The starting design was a 123-residue nanobody set against the strands and loops of a PRC-barrel domain-containing protein from an unclassified Paracoccus.

Target sequence: MGCRETLRAGLAAGLLLAAAPAQAQQEAAPPTREVALRDGAATQLQTAVEDLDTGRRAQAVPALDEAYRVLEVASQGAGGTGPFAEAEASVAKARRQLQNGRPEDAASRLRDTAAALAASRPSPLSQMPGQQDYRGAILINSEGRMLGELRGTDSAGAVVAMIGDWQDTLGFLDLGGRAADLPQDRLVFGEPNALGTVMVVLADPAEQDGVIERWGR

Starting nanobody: QVQLQESGGGLVQAGDSLRLSCAASGRDARNAPLGWFRQAPGKEREFVAASIFMLLYADSVKGRFTISRNNAKNTVYLQMNSLKPEDTAVYYCVARVIEVSDGSYDYKNILYWGQGTQVTVSS

Structure prediction before any mutation:
């Protein structure tokens, strides 16, 4: 007991300090697309649960919708199976419970769903489209918040997006924004939803300013 | 290139309902946001509703009009309830398409308009 405890403490302290400072000073590789979408959706589900638990139903709906957008795309990318698909189906049920005036049932379901999703090890997302025309697809971050709209690909194959908020009548009219060149390996491409909208998820929680800072033209 | 065909207009009484349809066709119609504008006699064309990634409405029609879309038919609908004489107008379907200028990265929004369908609401 004492020899193992002393050796573990001494070795852990010495090795951790020498290795950890070097690793902590380097920029870590970004999480995989799968982990980014898992964590982004789980965060928004937890936000929705907190709002429901405090009686803020009007505020819970946007967070729930944001999580659902990410889960729908991720479920499609995982082939409709696994933790993303299970979470999507459970959130769909919770959305119906909330619509039917059962916020306590919805909160209980969402709490369990968020915990299971956060603890999951999701399968690799298989959607890796080629040079497809995604003009007009809606770009969202890994937390389901709108970043902008895709314009397509340039001659070098980069995904070109216009970064800005298009949520009113002015979004129907082109009001400008900042162009960004997004790396395809950080994107997850969805299929048309019930409204005919195609969603594309940037596997990063960045808001509009952060996207422009990193990928802006 | 998008072609839009509206239908469903007509003459009704105040308080009645109508449902307008707009079928979109052409190679650029997929993913294009679709919406409705209207123009009353002697007035400028004004926004009514749009289906983008969410549903948008002008304040004057909120709660009375509902926009919806059928992906399989590439058709957008405008359900107009509790119609008032001030809703009398020609209703135009519109599509917004993003086009790239020849070989450049200069992306432009292009609006395609339908021919319009007359809605007349008598008091």
């Amino acid at each position: 007991m004492g020899c193992r405890e002393t050796l573990r403490a001494g070795l852990a302290a010495g090795l951790l300090l020498a290795a950890a400072p070097a690793q902590a000073q380097q920029e870590a590789a970004p999480p995989t697309r799968e982990v980014a979408l898992r964590d982004g959706a789980a965060t928004q589900l937890q936000t929705a649960v907190e709002d429901l638990d405090t009686g803020r139903r009007a505020q819970a709906v946007p967070a729930l919708d944001e999580a659902y957008r990410v889960l729908e795309v991720a479920s499609q990318g995982a082939g409709g199976t696994g933790p993303f698909a299970e979470a999507e189906a459970s959130v769909a049920k919770a959305r119906r419970q909330l619509q039917n005036g059962r916020p306590e049932d919805a909160a209980s379901r969402l709490r369990d769903t968020a915990a299971a999703l956060a603890a999951s090890r999701p399968s690799p997302l298989s959607q890796m489209p080629g040079q497809q025309d995604y003009r007009g697809a809606i770009l969202i971050n890994s937390e389901g918040r709108m970043l902008g709209e895709l314009r397509g690909t340039d001659s070098a194959g980069a995904v070109v997006a216009m970064i800005g908020d298009w949520q009113d009548t002015l979004g129907f009219l082109d009001l400008g924004g900042r162009a960004a060149d997004l790396p395809q390996d950080r994107l997850v491409f969805g299929e048309p939803n019930a409204l005919g909208t195609v969603m594309v998820v940037l596997a990063d929680p960045a808001e509009q300013d952060g996207v422009i800072e990193r990928w802006g033209r | 290139q998008v072609q839009l065909q509206e239908s469903g207009g007509g003459l009704v009484q105040a308080g009645d309902s109508l449902r307008l349809s707009c079928a979109a066709s052409g190679r650029d119609a997929r993913n294009a946001p679709l919406g409705w504008f209207r123009q009353a006699p002697g007035k400028e064309r004004e926004f009514v509703a749009a289906s983008i990634f969410m549903l948008l409405y002008a304040d004057s029609v909120k709660g009375r009009f509902t926009i919806s879309r059928n992906n399989a038919k590439n058709t957008v609908y405008l359900q107009m309830n509790s119609l008032k004489p001030e809703d009398t107008a020609v209703y135009y379907c519109v599509a917004r398409v993003i086009e790239v200028s020849d070989g450049s990265y200069d992306y432009k929004n292009i609006l395609y308009w339908g021919q319009g369908t007359q809605v007349t609401v008598s008091s």

All structures and binding outcomes here were predictions, with no experiment behind them. Numbering runs sequentially along each chain and follows no antibody scheme.

Target F172 sat among binder P33, F37, A50, I52, V94 and R96. In the binder's CDR2 loop, F53 covered a largely hydrophobic patch, while CDR3 lay across the target's charged R135, E149 and R151. Each candidate changed binder residues in the parent sequence, meaning the best design up to that point.

The first candidate was R96->H + L111->S. R96 had formed a salt bridge with target E149, hydrogen-bonded to the backbone of target G171 and leaned on target F172; L111 had touched target L173. Predicted affinity went down. No reliable pose emerged, but histidine probably lacked arginine's reach and charge, and serine offered less hydrophobic surface.

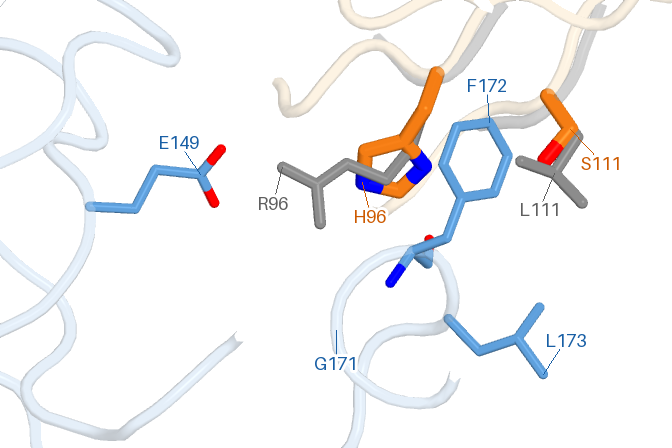
R96->H + L111->S overlaid on the parent pose near target E149, F172 and L173, with old side chains gray, new ones orange and target residues blue. Each close-up shows one of several predicted models, with close polar atoms joined by dashes; a bond that most other predictions lack is treated as absent in the text.

L56->A shortened a CDR2 side chain that only grazed target D168 and T169. Modelled binding held steady, and the parent sequence was kept. The alanine could not be placed with confidence, but the leucine had apparently contributed little.

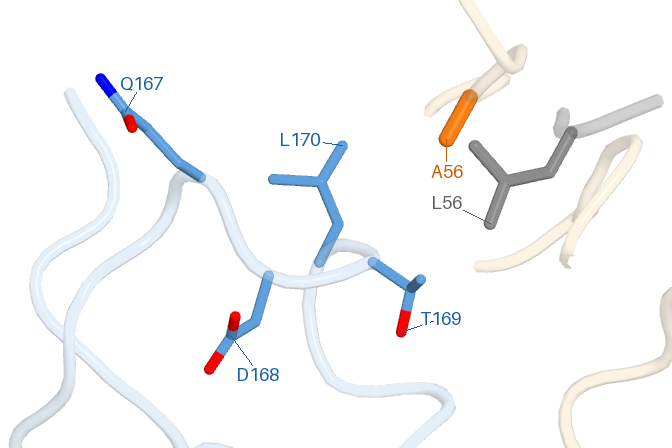
L56->A beside target D168, T169 and L170.

Next came F53->T + I98->S. F53 had rested on target I138, M146, Q167, T197 and M199. I98, in CDR3, had lain against target R135, E149 and R151, with a backbone hydrogen bond to the first. The candidate probably bound worse, by the prediction. Its pose was uncertain, though two small polar residues plausibly left both surfaces poorly covered.

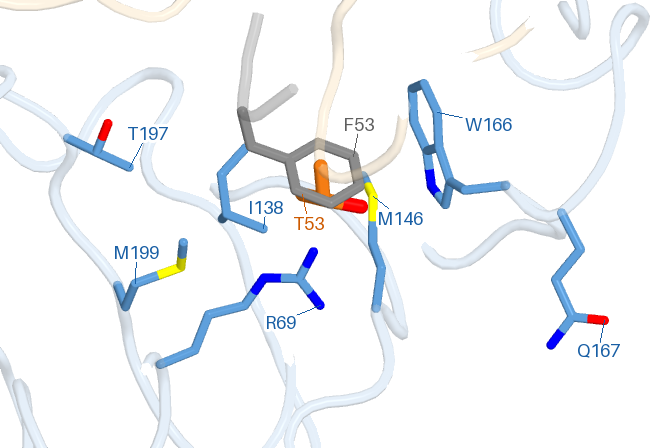
F53->T near target I138, M146 and M199.

F53->H + I98->Q, replacing the same contact residues with larger polar ones, yielded a looser predicted binder. New contacts were unresolved, but the result suggested that size could not replace hydrophobic character at one or both sites.

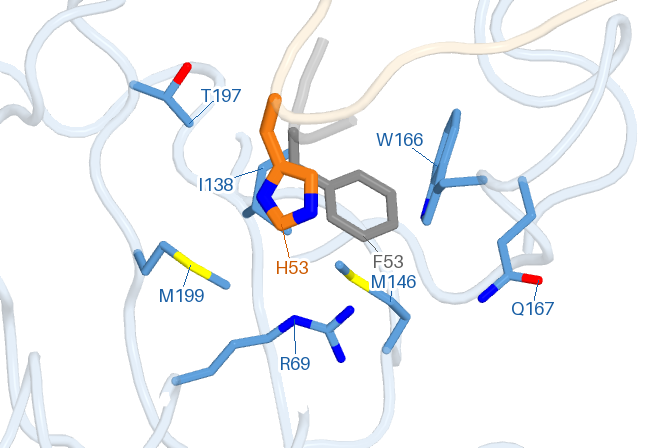
F53->H near target I138, M146 and M199.

N109->K put a positive charge where a CDR3 asparagine had touched target D174. Predicted affinity was compromised. A salt bridge might have seemed likely, but there was no dependable pose, and the known contacts did not explain the loss.

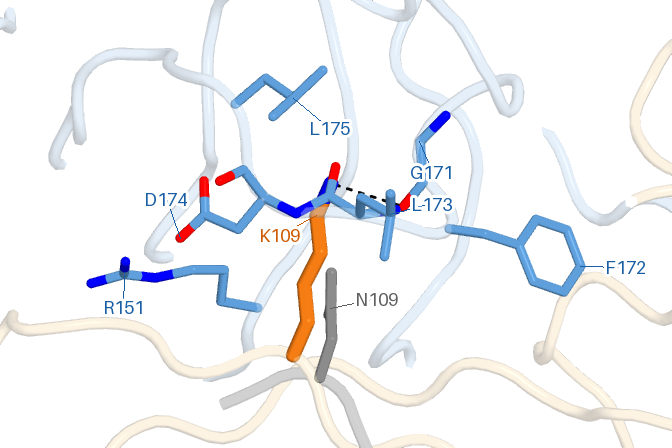
N109->K near target R151 and D174.

F53->L exchanged the ring on the target's I138, M146 and M199 patch for a branched aliphatic group. Here the candidate was expected to bind about the same, and the parent sequence stayed. Although its placement was unclear, leucine's tolerance suggested that the patch needed hydrophobic bulk more than aromaticity.

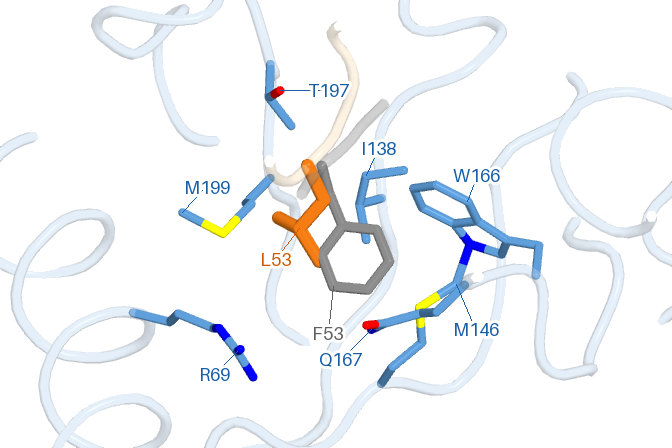
F53->L near target I138, M146 and M199.

Y105->G removed a CDR3 ring that had lain on target D154 and hydrogen-bonded to the backbone of target S155. Predicted affinity went up, and this became the parent sequence. G105 only brushed target R217, and the pose shifted, with binder N71 replacing binder L55 against target L195. Losing the ring, or gaining flexibility, may have let the whole nanobody settle better.

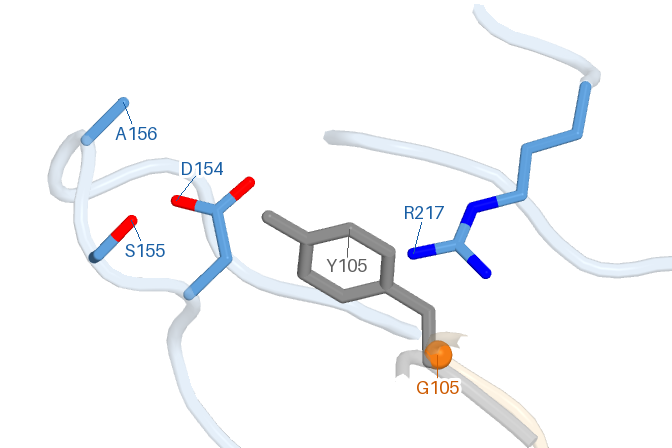
Y105->G with target D154, S155 and R217.

F53->P + R96->Y + L111->F altered three contact sites. F53 now touched target R69, I138, M146 and M199, R96 still engaged target E149, G171 and F172, and L111 met target L173. Computed binding was far lower. No trustworthy pose resulted. Tyrosine could not keep the salt bridge and proline may have distorted CDR2, but the effects were inseparable.

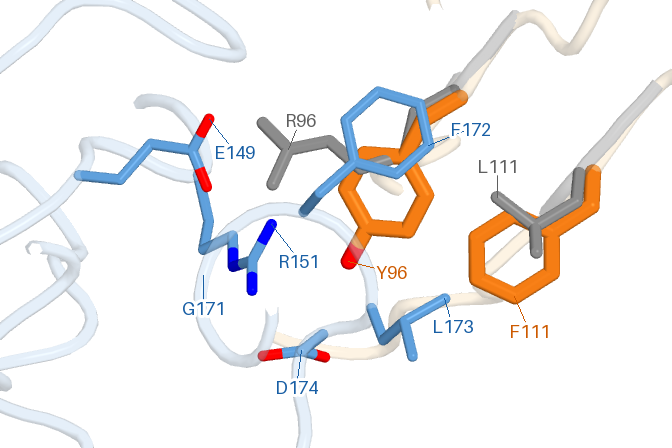
R96->Y + L111->F overlaid on the parent pose near target E149, F172 and L173.

In V94->I + I98->D, the valine had touched target F172, while the isoleucine had rested on target R151 and made its backbone bond to target R135. This candidate probably bound far worse, according to the model, and its geometry was unsettled. Despite the nearby arginines, aspartate may have been a poor substitute for nonpolar packing, or the larger I94 may have crowded target F172.

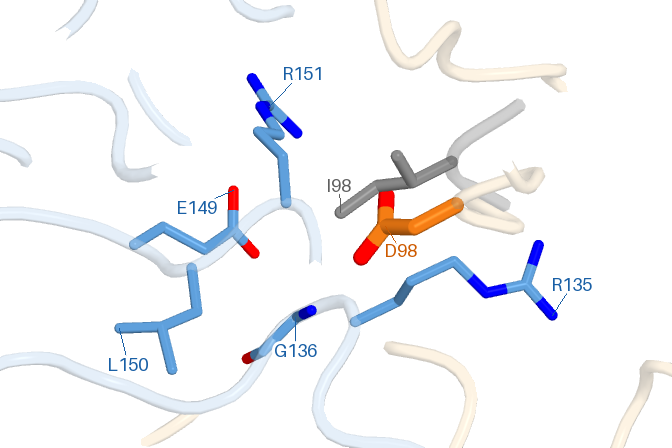
I98->D overlaid on the parent pose near target R135, E149 and R151.

L34->G + R96->F replaced a CDR1 leucine that skimmed target F172 and the arginine paired with target E149. It yielded a far looser predicted binder with no clear pose. Loss of arginine's polar bonds was again a likely cause, though glycine could also have destabilized the nanobody.

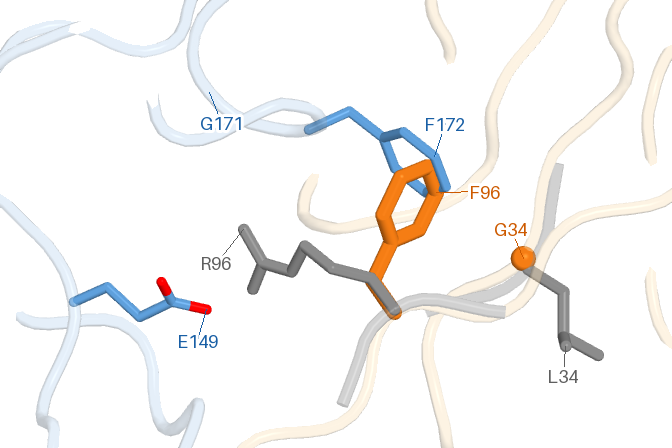
L34->G + R96->F overlaid on the parent pose near target E149, G171 and F172.

D102->P changed a CDR3 residue with no lasting target contact. Predicted affinity was unaltered, and the change was not kept. Proline made no stable contact either, so the position seemed to matter little to the interface.

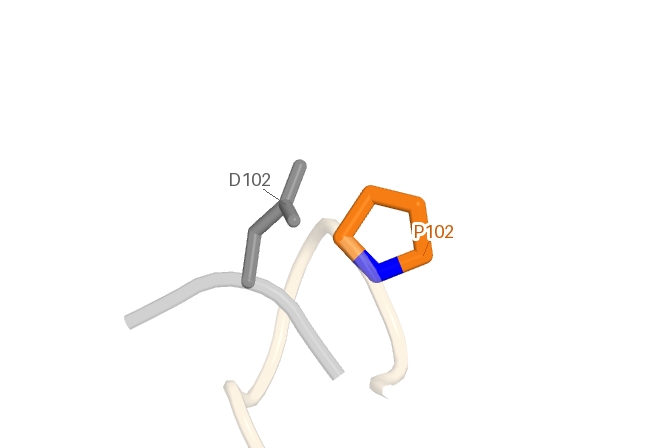
D102->P, with no target residue near enough to draw.

I52->G + L56->A + I110->V trimmed three side chains. I52 had touched target F172 and made a backbone hydrogen bond to target T197, L56 had grazed target D168, and I110 in CDR3 had no regular partner. This candidate was predicted to bind far better and became the parent sequence.

G52 lightly met target L170 and L195, A56 settled on target T169 and L170, and V110 remained unengaged. Binder F47, A50 and M54 gained contacts with target F172, L170 and Q167, respectively, while binder F53 left target R69. A slimmer CDR2 probably let that F172-bearing target loop nestle closer. L56->A alone had been neutral in the starting design, so no single change could take the credit.

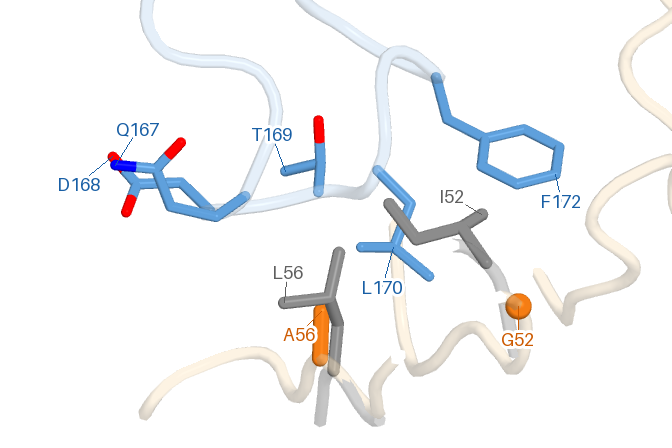
I52->G + L56->A beside target T169, L170 and F172.

I98->P + Y107->L + L111->D lay wholly in CDR3. I98 had bonded to target R135 and also touched target E149 and R151. Y107 had covered target R135, R151 and G152 and hydrogen-bonded to the backbone of target T153, while L111 now met target F172. Predicted affinity fell steeply. Without a reliable pose, the plausible causes included a kinked backbone, a lost hydrogen bond and a charge beside a nonpolar ring.

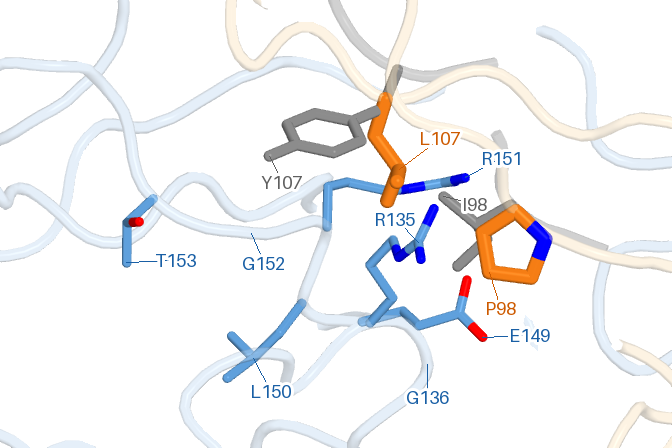
I98->P + Y107->L overlaid on the parent pose near target R135, R151 and T153.

R96->Y + I98->V + L111->M altered the same I98 and L111 contacts, along with an arginine that now bonded to target E149 and the backbone of target L170. Modelled binding was much lower, and new contacts could not be assigned. Two changes were conservative, so suspicion fell on losing R96, although it was never replaced alone.

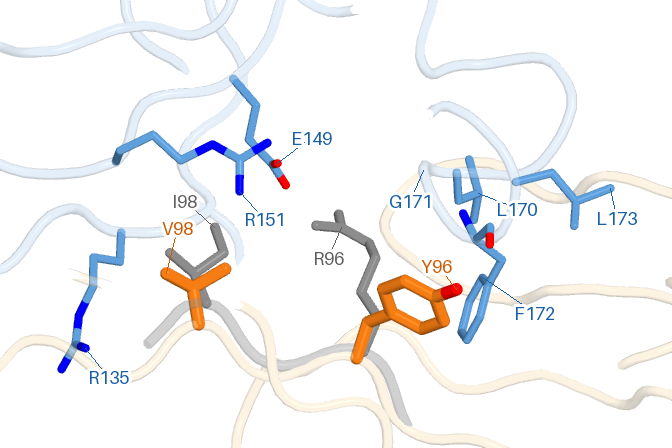
R96->Y + I98->V overlaid on the parent pose near target R135, E149 and L170.

In A56->Y + D106->E, the alanine had sat against target T169 and L170, and the CDR3 aspartate had formed a salt bridge with target R217. The prediction was that it probably bound far worse. Y56 kept only target L170, and E106 had no stable partner. Binder G52, L55 and N109 gained contacts, but binder N31, F37 and F47 lost theirs with target G196, L173 and T169, respectively. The ring may have wedged the target loop away, or the missing salt bridge may have mattered.

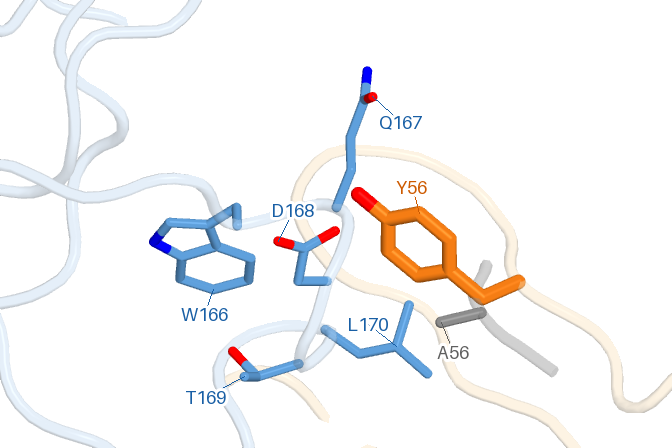
A56->Y beside target D168, T169 and L170.

S51->E + A95->L + E99->D changed one CDR2 and two CDR3 residues that had only brushed target L170, F172 and R135, respectively. It yielded a much looser binder in the computation, with no convincing pose. Added charge or bulk near the hydrophobic target loop may have disrupted the fit.

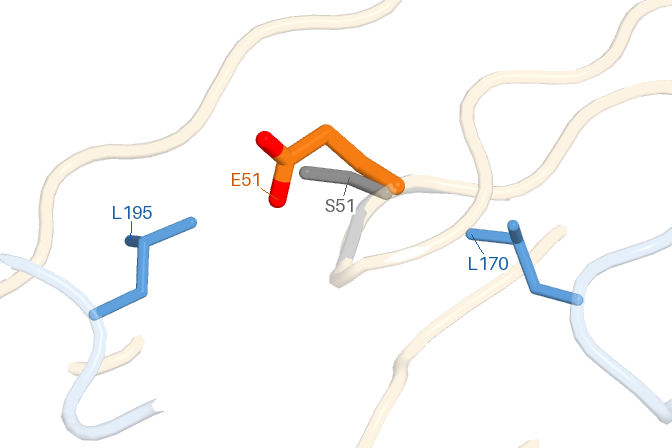
S51->E overlaid on the parent pose near target L170 and L195.

S101->D + D106->E changed a CDR3 serine without a regular contact and the aspartate paired with target R217. Predicted affinity improved, and both changes were kept. Neither new residue held a target contact, so the contacts did not explain the gain. The result did suggest that A56->Y had been the harmful partner when D106->E appeared earlier.

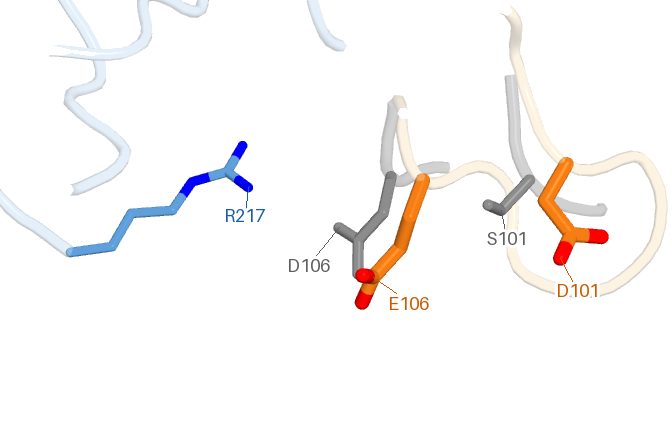
S101->D + D106->E with target R217.

That candidate was the best overall, carrying I52->G + L56->A + S101->D + Y105->G + D106->E + I110->V. Its predicted binding was far better than the starting design's, although confidence in the modelled interface was only moderate.

Final nanobody: QVQLQESGGGLVQAGDSLRLSCAASGRDARNAPLGWFRQAPGKEREFVAASGFMLAYADSVKGRFTISRNNAKNTVYLQMNSLKPEDTAVYYCVARVIEVDDGSGEYKNVLYWGQGTQVTVSS

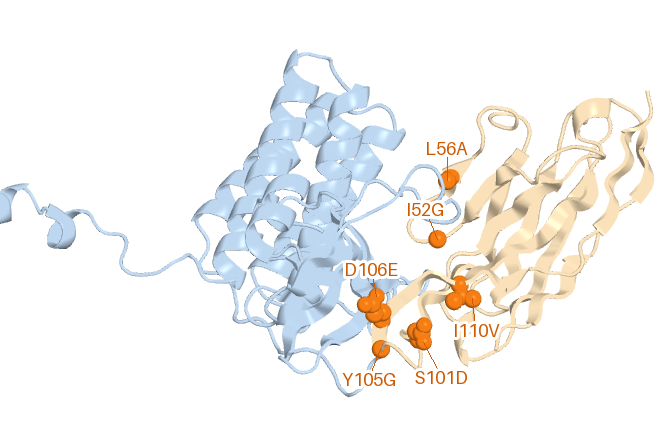
The final complex, with the target pale blue, the binder pale orange and side chains that differ from the start as orange spheres.

The predictions favored a binder that cradled the target's T169 to L173 loop in nonpolar side chains, with binder P33, F37, F47, A50, V94 and L111 around target F172. They favored small residues at binder positions 52 and 56, taken together, glycine at 105, and a sizeable hydrophobe, phenylalanine or leucine, at 53 for target I138, M146 and M199. Along the target's charged surface, the preferred binder retained R96 for its salt bridge to target E149, nonpolar I98 and aromatic Y107, though the evidence for these came from combined changes. The predictions disfavored lysine at binder position 109, and combinations that removed R96, made 53, 98 or 111 polar, or put bulky residues at 51, 56 or 95.